# A minibinder against a RiboL-PSP-HEPN domain-containing protein

The target was a RiboL-PSP-HEPN domain-containing protein from Rhodobacterales, or possibly one domain of it.

Target sequence: MFSVTIVATYESIIKETLIEYAGRFHSKYQSHVEGDFSKMNARISLDNLKAYSIQFGLAPWRDADAPRNATTFHKVLHLDRPIIERRFRKDLAASYGNLFRWRNDYAHERTASTTFGEVYESHRVGQYVIRAFVKAFEQG

Starting binder sequence: MSSSLEKRLYEAIIKFAEKNGLSETEAGPLFHFVRILAEEDMTVDELVKQVAEFLKNTSKVEFLERLLKLLKEVAKQ

Structure prediction before any mutation:
Amino acid sequence: MFSVTIVATYESIIKETLIEYAGRFHSKYQSHVEGDFSKMNARISLDNLKAYSIQFGLAPWRDADAPRNATTFHKVLHLDRPIIERRFRKDLAASYGNLFRWRNDYAHERTASTTFGEVYESHRVGQYVIRAFVKAFEQG
Amino acid sequence: MSSSLEKRLYEAIIKFAEKNGLSETEAGPLFHFVRILAEEDMTVDELVKQVAEFLKNTSKVEFLERLLKLLKEVAKQ
Repeated sequence: MFSVTIVATYESIIKETLIEYAGRFHSKYQSHVEGDFSKMNARISLDNLKAYSIQFGLAPWRDADAPRNATTFHKVLHLDRPIIERRFRKDLAASYGNLFRWRNDYAHERTASTTFGEVYESHRVGQYVIRAFVKAFEQG
Repeated sequence: MSSSLEKRLYEAIIKFAEKNGLSETEAGPLFHFVRILAEEDMTVDELVKQVAEFLKNTSKVEFLERLLKLLKEVAKQ
């Protein structure tokens, strides 16, 4: 249950970030993005977040300039990751991924496969994936 | 609109963005928006109007007239 609430909050933040970003440019663009999320749950794995960054143009659109043009989620996360992992002594990607595994376990079996304390600690670290995504789209 | 026209318009917008110094954060959303528009059953005049509205919210408003002229010329080919 606790992991379900955390993941749902993360999904809402990602969705709102993308909708708001599109709306900075054009109301029809914003409406299209809203429509995409009205019919399906947002998927927010690390791979999904990278794909959104590419889809919404926060990735190099010229191969030769890829490293110079990285104002994407990837660059922000790369800068933040060592700081967060040192502070919490936990793997950032694993902490983020565990929340989805535990959410999926609960949804399938209606029972917790981990403790409240472990979920809370993984959220303390994993939230920084979400923060990096929001920061990347705010800088654009 | 036809896939051939869509491709030519898309390529023209890319080249225009590169030539006129649109930032990657401005050019990226423009590409995404044009791709969305290209999937709709939209006339060239409607496409041009939508792109014009998009560009009013970018730092490159002064290039708007040149881009619109270019898109209309590509569409006539």

Every structure and binding effect described here was predicted by computation, and none was measured.

## The target's F25 to Y29 stretch and the binder's outer surface

The E53Q+N57W variant was a drop, predicted to bind the target worse than the starting design. Both swaps lay in the binder's third helix, where E53 had hydrogen-bonded to the target's H26, and N57 had rested against the target's F25 and hydrogen-bonded to its backbone. The variant could not be placed on the target with confidence. Glutamine lacks the charge of glutamate, and tryptophan is much bulkier than asparagine, so either swap could have disturbed these polar contacts. The starting design remained the running best.

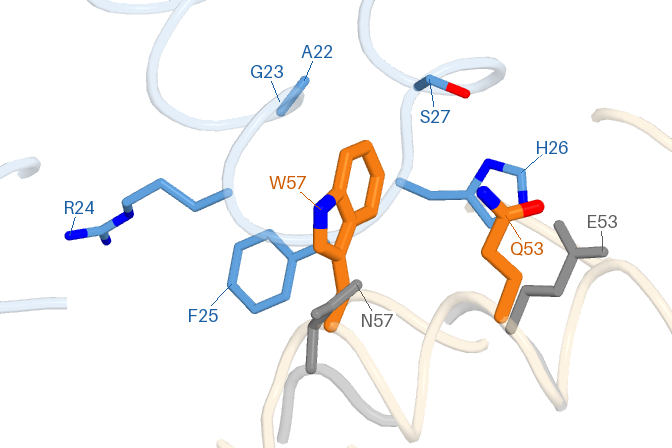
E53Q+N57W laid onto the earlier design's pose near the target's F25 and H26, with old side chains in gray, new ones in orange and target residues in blue. These views use one predicted model apiece and draw its polar contacts as dashes; the text goes by what most predictions agree on, which may be fewer bonds.

Following F33V, the binder's predicted affinity decreased relative to the running best. F33, in the second helix, had spread its ring across the target's H26, K28 and Y29, and with valine the model found no reliable binding arrangement. A short, branched side chain probably could not cover the same surface. The swap was discarded.

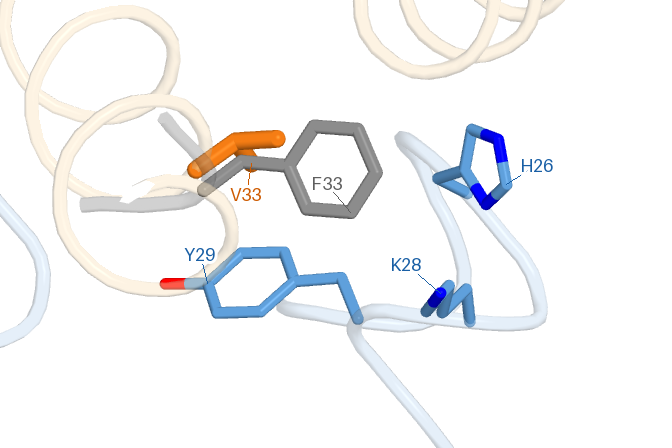
F33V beside the target's H26, K28 and Y29.

With R66E present, the binder's modelled hold on the target tightened, and this variant became the running best. Position 66 lay in the fourth helix, and neither arginine nor glutamate made a lasting contact with the target, so the contacts did not explain the gain. Reversing the charge may have acted on the binder's own fold or on longer-range electrostatics.

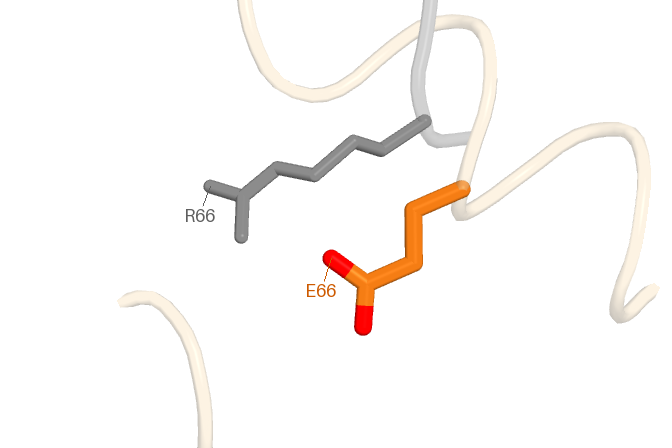
R66E, with no target residue close enough to be drawn.

Q50Y was assessed next, and the binder outperformed the running best in predicted binding. Q50, in the third helix, had hydrogen-bonded to the target's H26. Tyrosine gave up that bond and lay against both H26 and the target's K28. An aromatic ring can pair with a histidine ring and with the long hydrocarbon stem of a lysine, and this broader contact was probably worth more than the bond it replaced. Q50Y was carried forward with R66E.

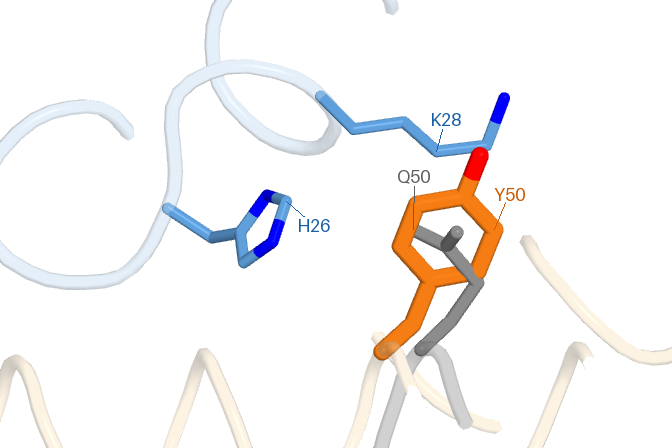
Q50Y next to the target's H26 and K28.

The F33Y variant lost a great deal of predicted affinity and was set aside. Tyrosine added only a hydroxyl to the ring that had sat against the target's H26, K28 and Y29, yet no dependable complex emerged. The site may have had no room for the extra oxygen, or no partner for it once buried. Together with the valine result, this suggested a close fit around phenylalanine.

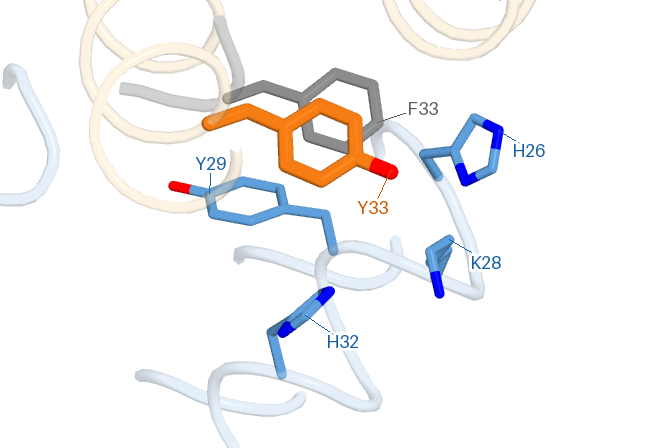
F33Y among the target's H26, K28, Y29 and H32.

The P29A variant brought no predicted gain and no loss. The binder's P29, in the second helix, had touched the target's Y21 and F25, whereas alanine reached only F25. Nearby, the binder's T25 picked up contact with the target's Y21, while the binder's A27 lost contact with the target's W61. These small shifts seemed to cancel, suggesting that the proline ring was dispensable. The running best kept P29.

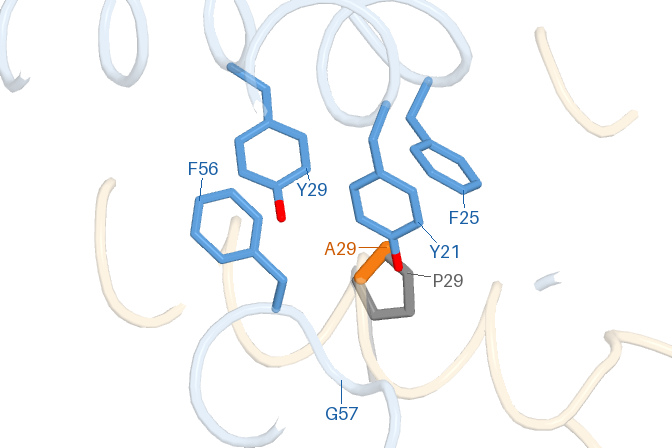
P29A near the target's Y21, F25 and Y29.

Predicted affinity after F54L decreased sharply against the running best. The binder's F54, in the third helix, had been lying against the target's F25, and the leucine variant had no trustworthy docked position. Leucine is also hydrophobic, but it is smaller and lacks a flat face, so hydrophobicity alone seemed insufficient here. F54 stayed.

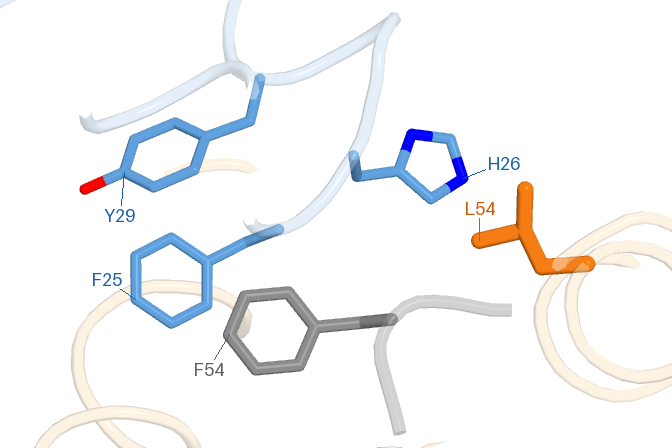
F54L laid onto the earlier design's pose, with the target's F25, H26 and Y29.

Once E53L was present, the computed hold on the target loosened greatly. Leucine could not make the hydrogen bond that the binder's E53 had made to the target's H26, and the placement of the binder became uncertain. Because this swap came alone, it showed that position 53 was sensitive in its own right. Both replacements tried there had removed the carboxylate, which pointed to a preference for an acidic partner for H26, although the glutamine had been tested only alongside N57W. The glutamate was retained.

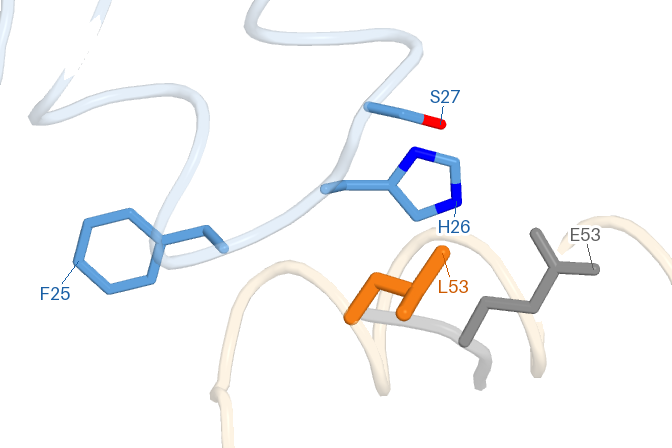
E53L laid onto the earlier design's pose, with the target's F25, H26 and S27.

When F54W was assessed, the binder underperformed the running best by a wide predicted margin and was dropped. Tryptophan kept an aromatic side chain at the position facing the target's F25, but the model could not settle on a bound arrangement. With both a smaller aliphatic residue and a larger aromatic one disfavored, the space appeared to be matched to phenylalanine in size and shape.

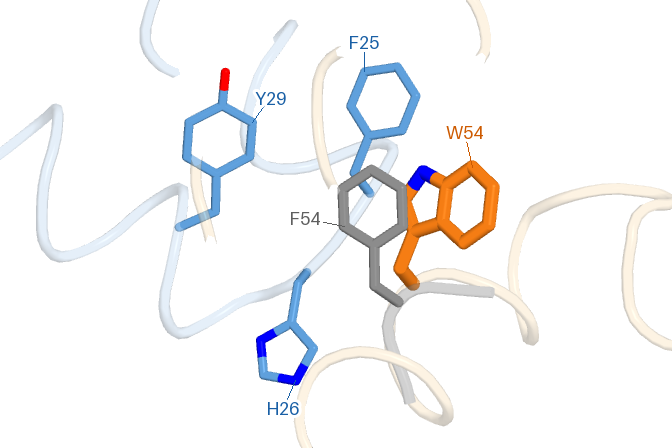
F54W laid onto the earlier design's pose, with the target's F25, H26 and Y29.

## The target's W61 loop and the edges of the interface

The Y10R+E18D variant gained a great deal of predicted affinity and became the running best. Both swaps lay in the binder's first helix. Y10 had made no stable contact with the target, whereas arginine hydrogen-bonded to the backbone of the target's W61 and lay along W61, R62 and A64 in the same loop. At binder position 18, glutamate had leaned on the target's W61 and R62, and the shorter aspartate formed a salt bridge with R62.

The surrounding binder residues adjusted too. I13 came into contact with the target's W61, I14 reached the target's R62, and E24 gained a hydrogen bond to W61. Meanwhile the binder's A17 left W61, and its N57 stopped packing against the target's F25. A loop offers exposed backbone groups that a long arginine can reach, and a carboxylate complements the charge of R62, so both swaps made chemical sense. Neither was tested alone, and the gain belonged to the pair.

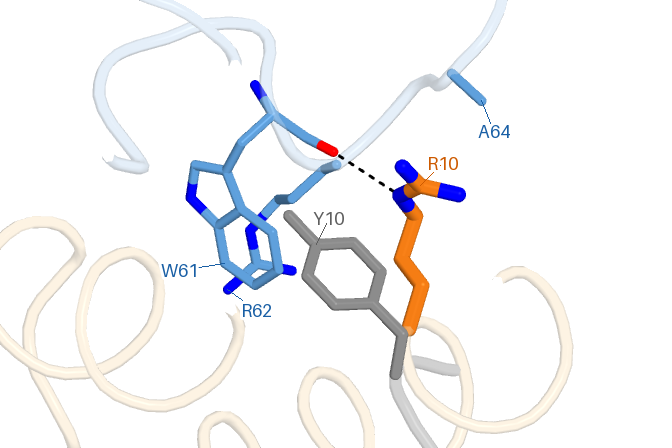
Y10R with the old binder laid onto the new pose, beside the target's W61, R62 and A64.

The Y50N variant was a drop, with far worse predicted binding to the target. The binder's tyrosine had covered the target's H26 and K28, and asparagine only grazed them. Of the residues seen at position 50, the large aromatic one was favored over both amides. Reach and contact area therefore seemed to count for more there than the ability to form a hydrogen bond.

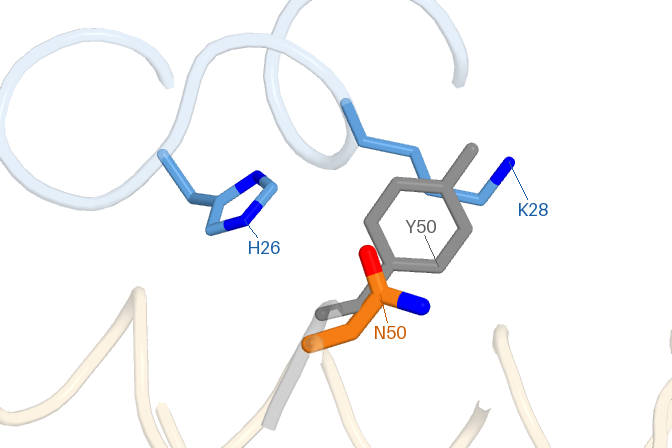
Y50N facing the target's H26 and K28.

Following T25H+T58V, computed affinity decreased from that of the running best, and neither swap was kept. In the binder's second helix, histidine at position 25 touched the target's terminal G140, as threonine had. In the third helix, valine at position 58 made firmer contact with the target's F25, which threonine had only brushed. These contacts did not account for the loss, and it could not be assigned to either swap. Added hydrophobic contact was evidently no guarantee of a better prediction.

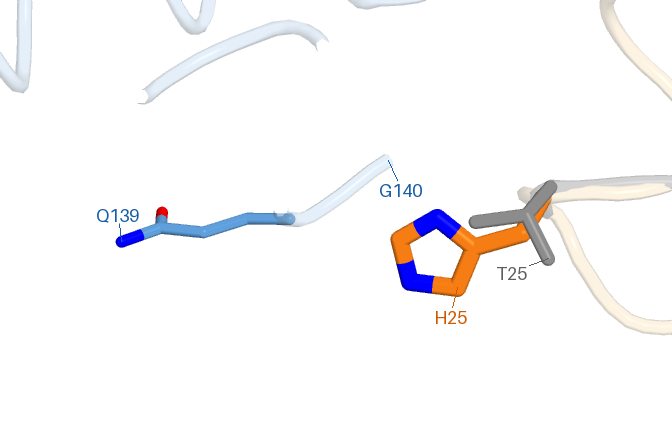
T25H near the target's Q139 and G140.

With A27G in place, the predicted hold on the target loosened. The methyl group of the binder's A27, in the second helix, had rested on the target's W61. Glycine scarcely reached that ring, and the binder's R10 also lost its packing against it. The missing methyl probably left a gap beside the tryptophan, and glycine may also have made the helix less stable. The alanine stayed.

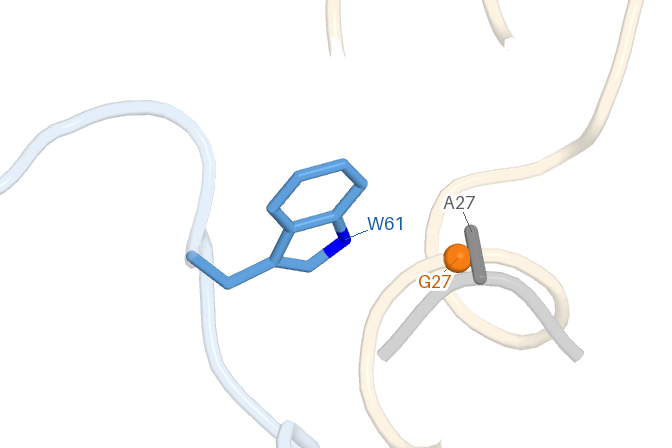
A27G beside the target's W61.

## The binder's central helix and its neighbors

R35K was assessed, and in the prediction the binder probably underperformed the running best, though the result was not clear-cut. The binder's R35, in the second helix, had hydrogen-bonded to the backbone of the target's Q55. Lysine kept the positive charge but made no persistent contact with the target. If the loss was real, it likely reflected the longer reach of arginine and its broader hydrogen-bonding tip. R35 was retained.

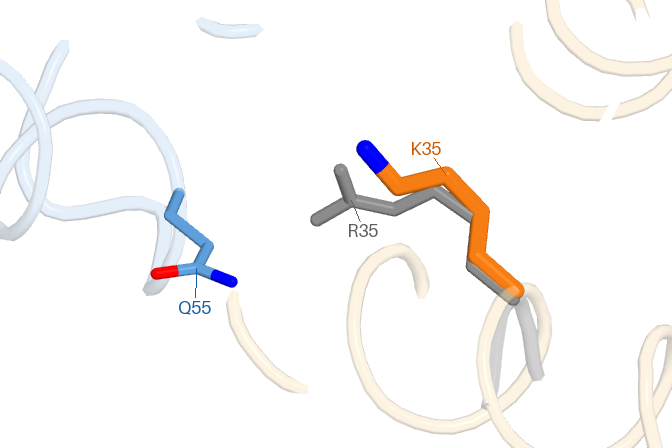
R35K near the target's Q55.

The E24S+H32F variant lost much of its predicted affinity and was discarded. Both swaps lay in the second helix. In the running best, E24 had hydrogen-bonded to the target's W61, and had packed against the target's R62 and formed a salt bridge with it. Serine made only glancing contact with the target's G57, A59 and W61.

The binder's H32 had nestled against the target's Y29, Q55 and F56, with hydrogen bonds to Y29 and to the Q55 backbone. Phenylalanine still touched Q55 and F56, but it lost Y29 and the hydrogen bonds, and the bond from the binder's R35 to Q55 disappeared as well. Polar contacts were thus removed in separate parts of the interface, and either swap could have caused the decline.

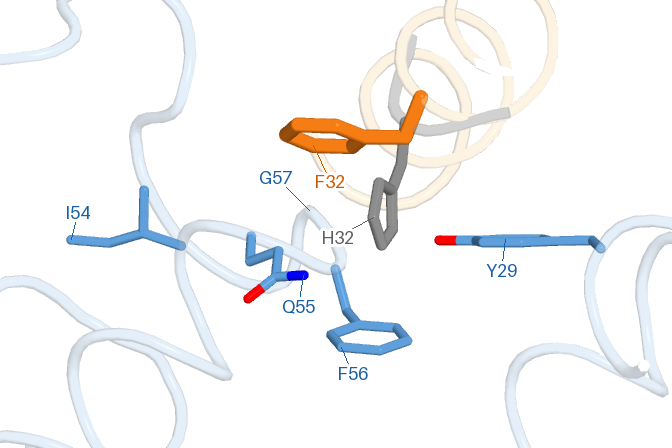
H32F among the target's Y29, Q55, F56 and G57.

The H32L variant was another drop, predicted to bind the target far worse. Leucine retained contact only with the target's F56, giving up the histidine's packing and hydrogen bonds at the target's Y29 and Q55. The effect spread along the helix: the binder's T25 left the target's G140, P29 left the target's Y21, and R35 lost its bond to the Q55 backbone. This single swap showed that position 32 mattered independently of E24. Histidine's combination of a flat ring and hydrogen-bonding nitrogens, which neither leucine nor phenylalanine offered, probably held the helix in register. It was kept.

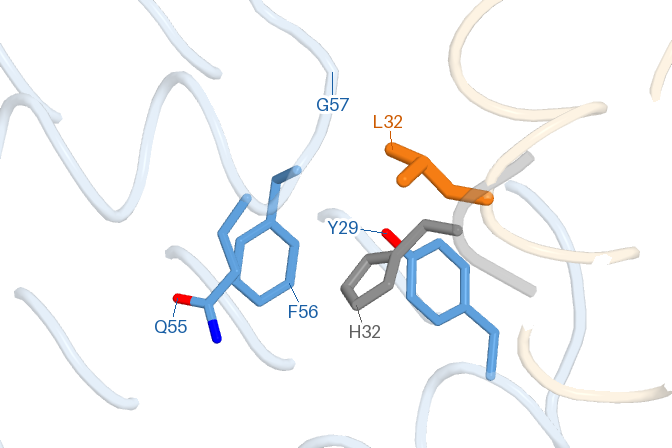
H32L among the target's Y29, Q55, F56 and G57.

After I14D, the binder's modelled affinity decreased steeply relative to the running best. The binder's I14, in the first helix, had packed against the target's W61 and R62. Aspartate still touched both, and it added a hydrogen bond to W61 and a salt bridge with R62. However, the binder's E24 lost its own hydrogen bond to W61, and both E24 and R10 stopped packing against R62. The new carboxylate seemed to compete with existing partners while placing a charge where a hydrophobic side chain had sheltered the tryptophan. The swap was not carried forward.

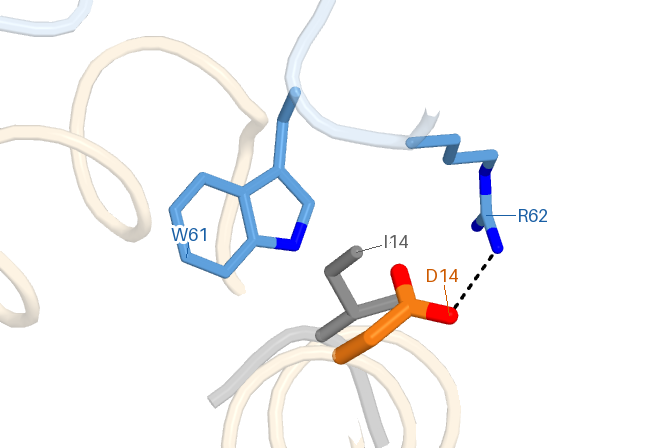
I14D against the target's W61 and R62.

With L37V present, the predicted hold loosened markedly, so the leucine stayed. Both side chains at this second-helix position touched the target's K28, and the only contact lost was the hydrogen bond from the binder's R35 to the backbone of the target's Q55. That did little to explain so large an effect. Valine is shorter and less suited to helices than leucine, and it may have altered the way the helix sat.

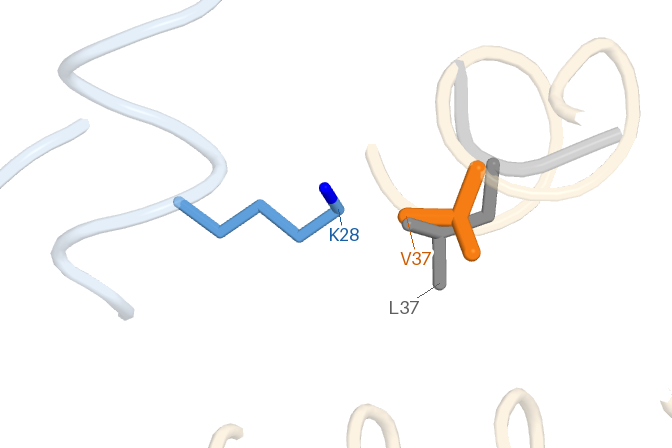
L37V beside the target's K28.

When G28D was assessed, the binder fell far below the running best in predicted binding and was rejected. The binder's G28, in the second helix, had been in only faint contact with the target's F56, G57 and W61. With aspartate, no credible complex was obtained. Glycine probably allowed the helix to approach the target closely, leaving no room for a side chain, particularly a charged one.

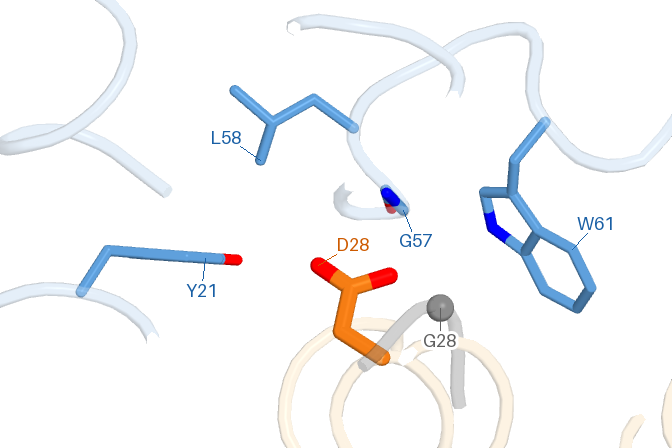
G28D laid onto the earlier design's pose, with the target's Y21, G57, L58 and W61.

## The complete interface

The best design overall carried Y10R+E18D+Q50Y+R66E. It was predicted to bind far better than the starting design, and its interface was modelled with confidence.

Final binder sequence: MSSSLEKRLREAIIKFADKNGLSETEAGPLFHFVRILAEEDMTVDELVKYVAEFLKNTSKVEFLEELLKLLKEVAKQ

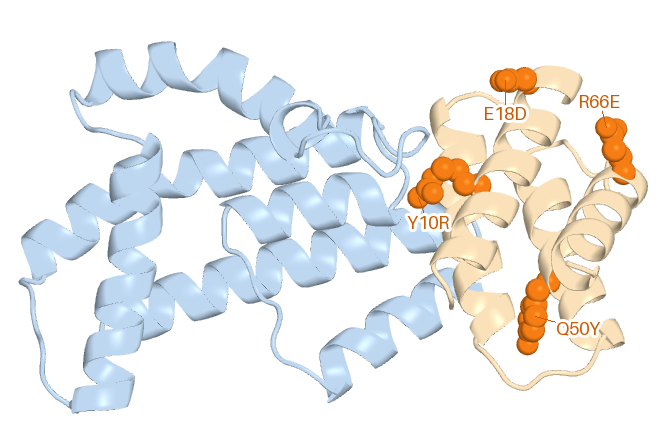
The whole final complex, with the target in pale blue, the binder in pale orange and the side chains that differ from the start as orange spheres.

Around the target's W61 and R62, the predictions favored a hydrophobic seat for the tryptophan with charged residues at its rim. The binder's I13, I14, A27 and F31 formed the seat. R10 reached the loop backbone, while D18 and E24 paired with R62, with R10 and D18 supported only as a pair. An additional acid at binder position 14 was disfavored despite its new bonds, as was removing the methyl group at position 27.

Along the target's F25, H26, K28 and Y29, the predictions favored closely fitted aromatic rings: phenylalanine at binder positions 33 and 54, and tyrosine at 50. They also favored glutamate at 53 opposite H26, and leucine over valine at 37 opposite K28. Even modest changes in size or polarity at these positions were costly in the models.

Near the target's Y29, Q55 and F56, the predictions favored histidine at binder position 32 over purely hydrophobic replacements, glycine over aspartate at 28 and, less certainly, arginine at 35. Binder position 29 tolerated alanine, and glutamate was preferred at 66 for reasons the contacts did not reveal. Overall, the predictions favored preserving the close-fitting center of the interface and extending contact at its edges, without displacing the polar partners already in place.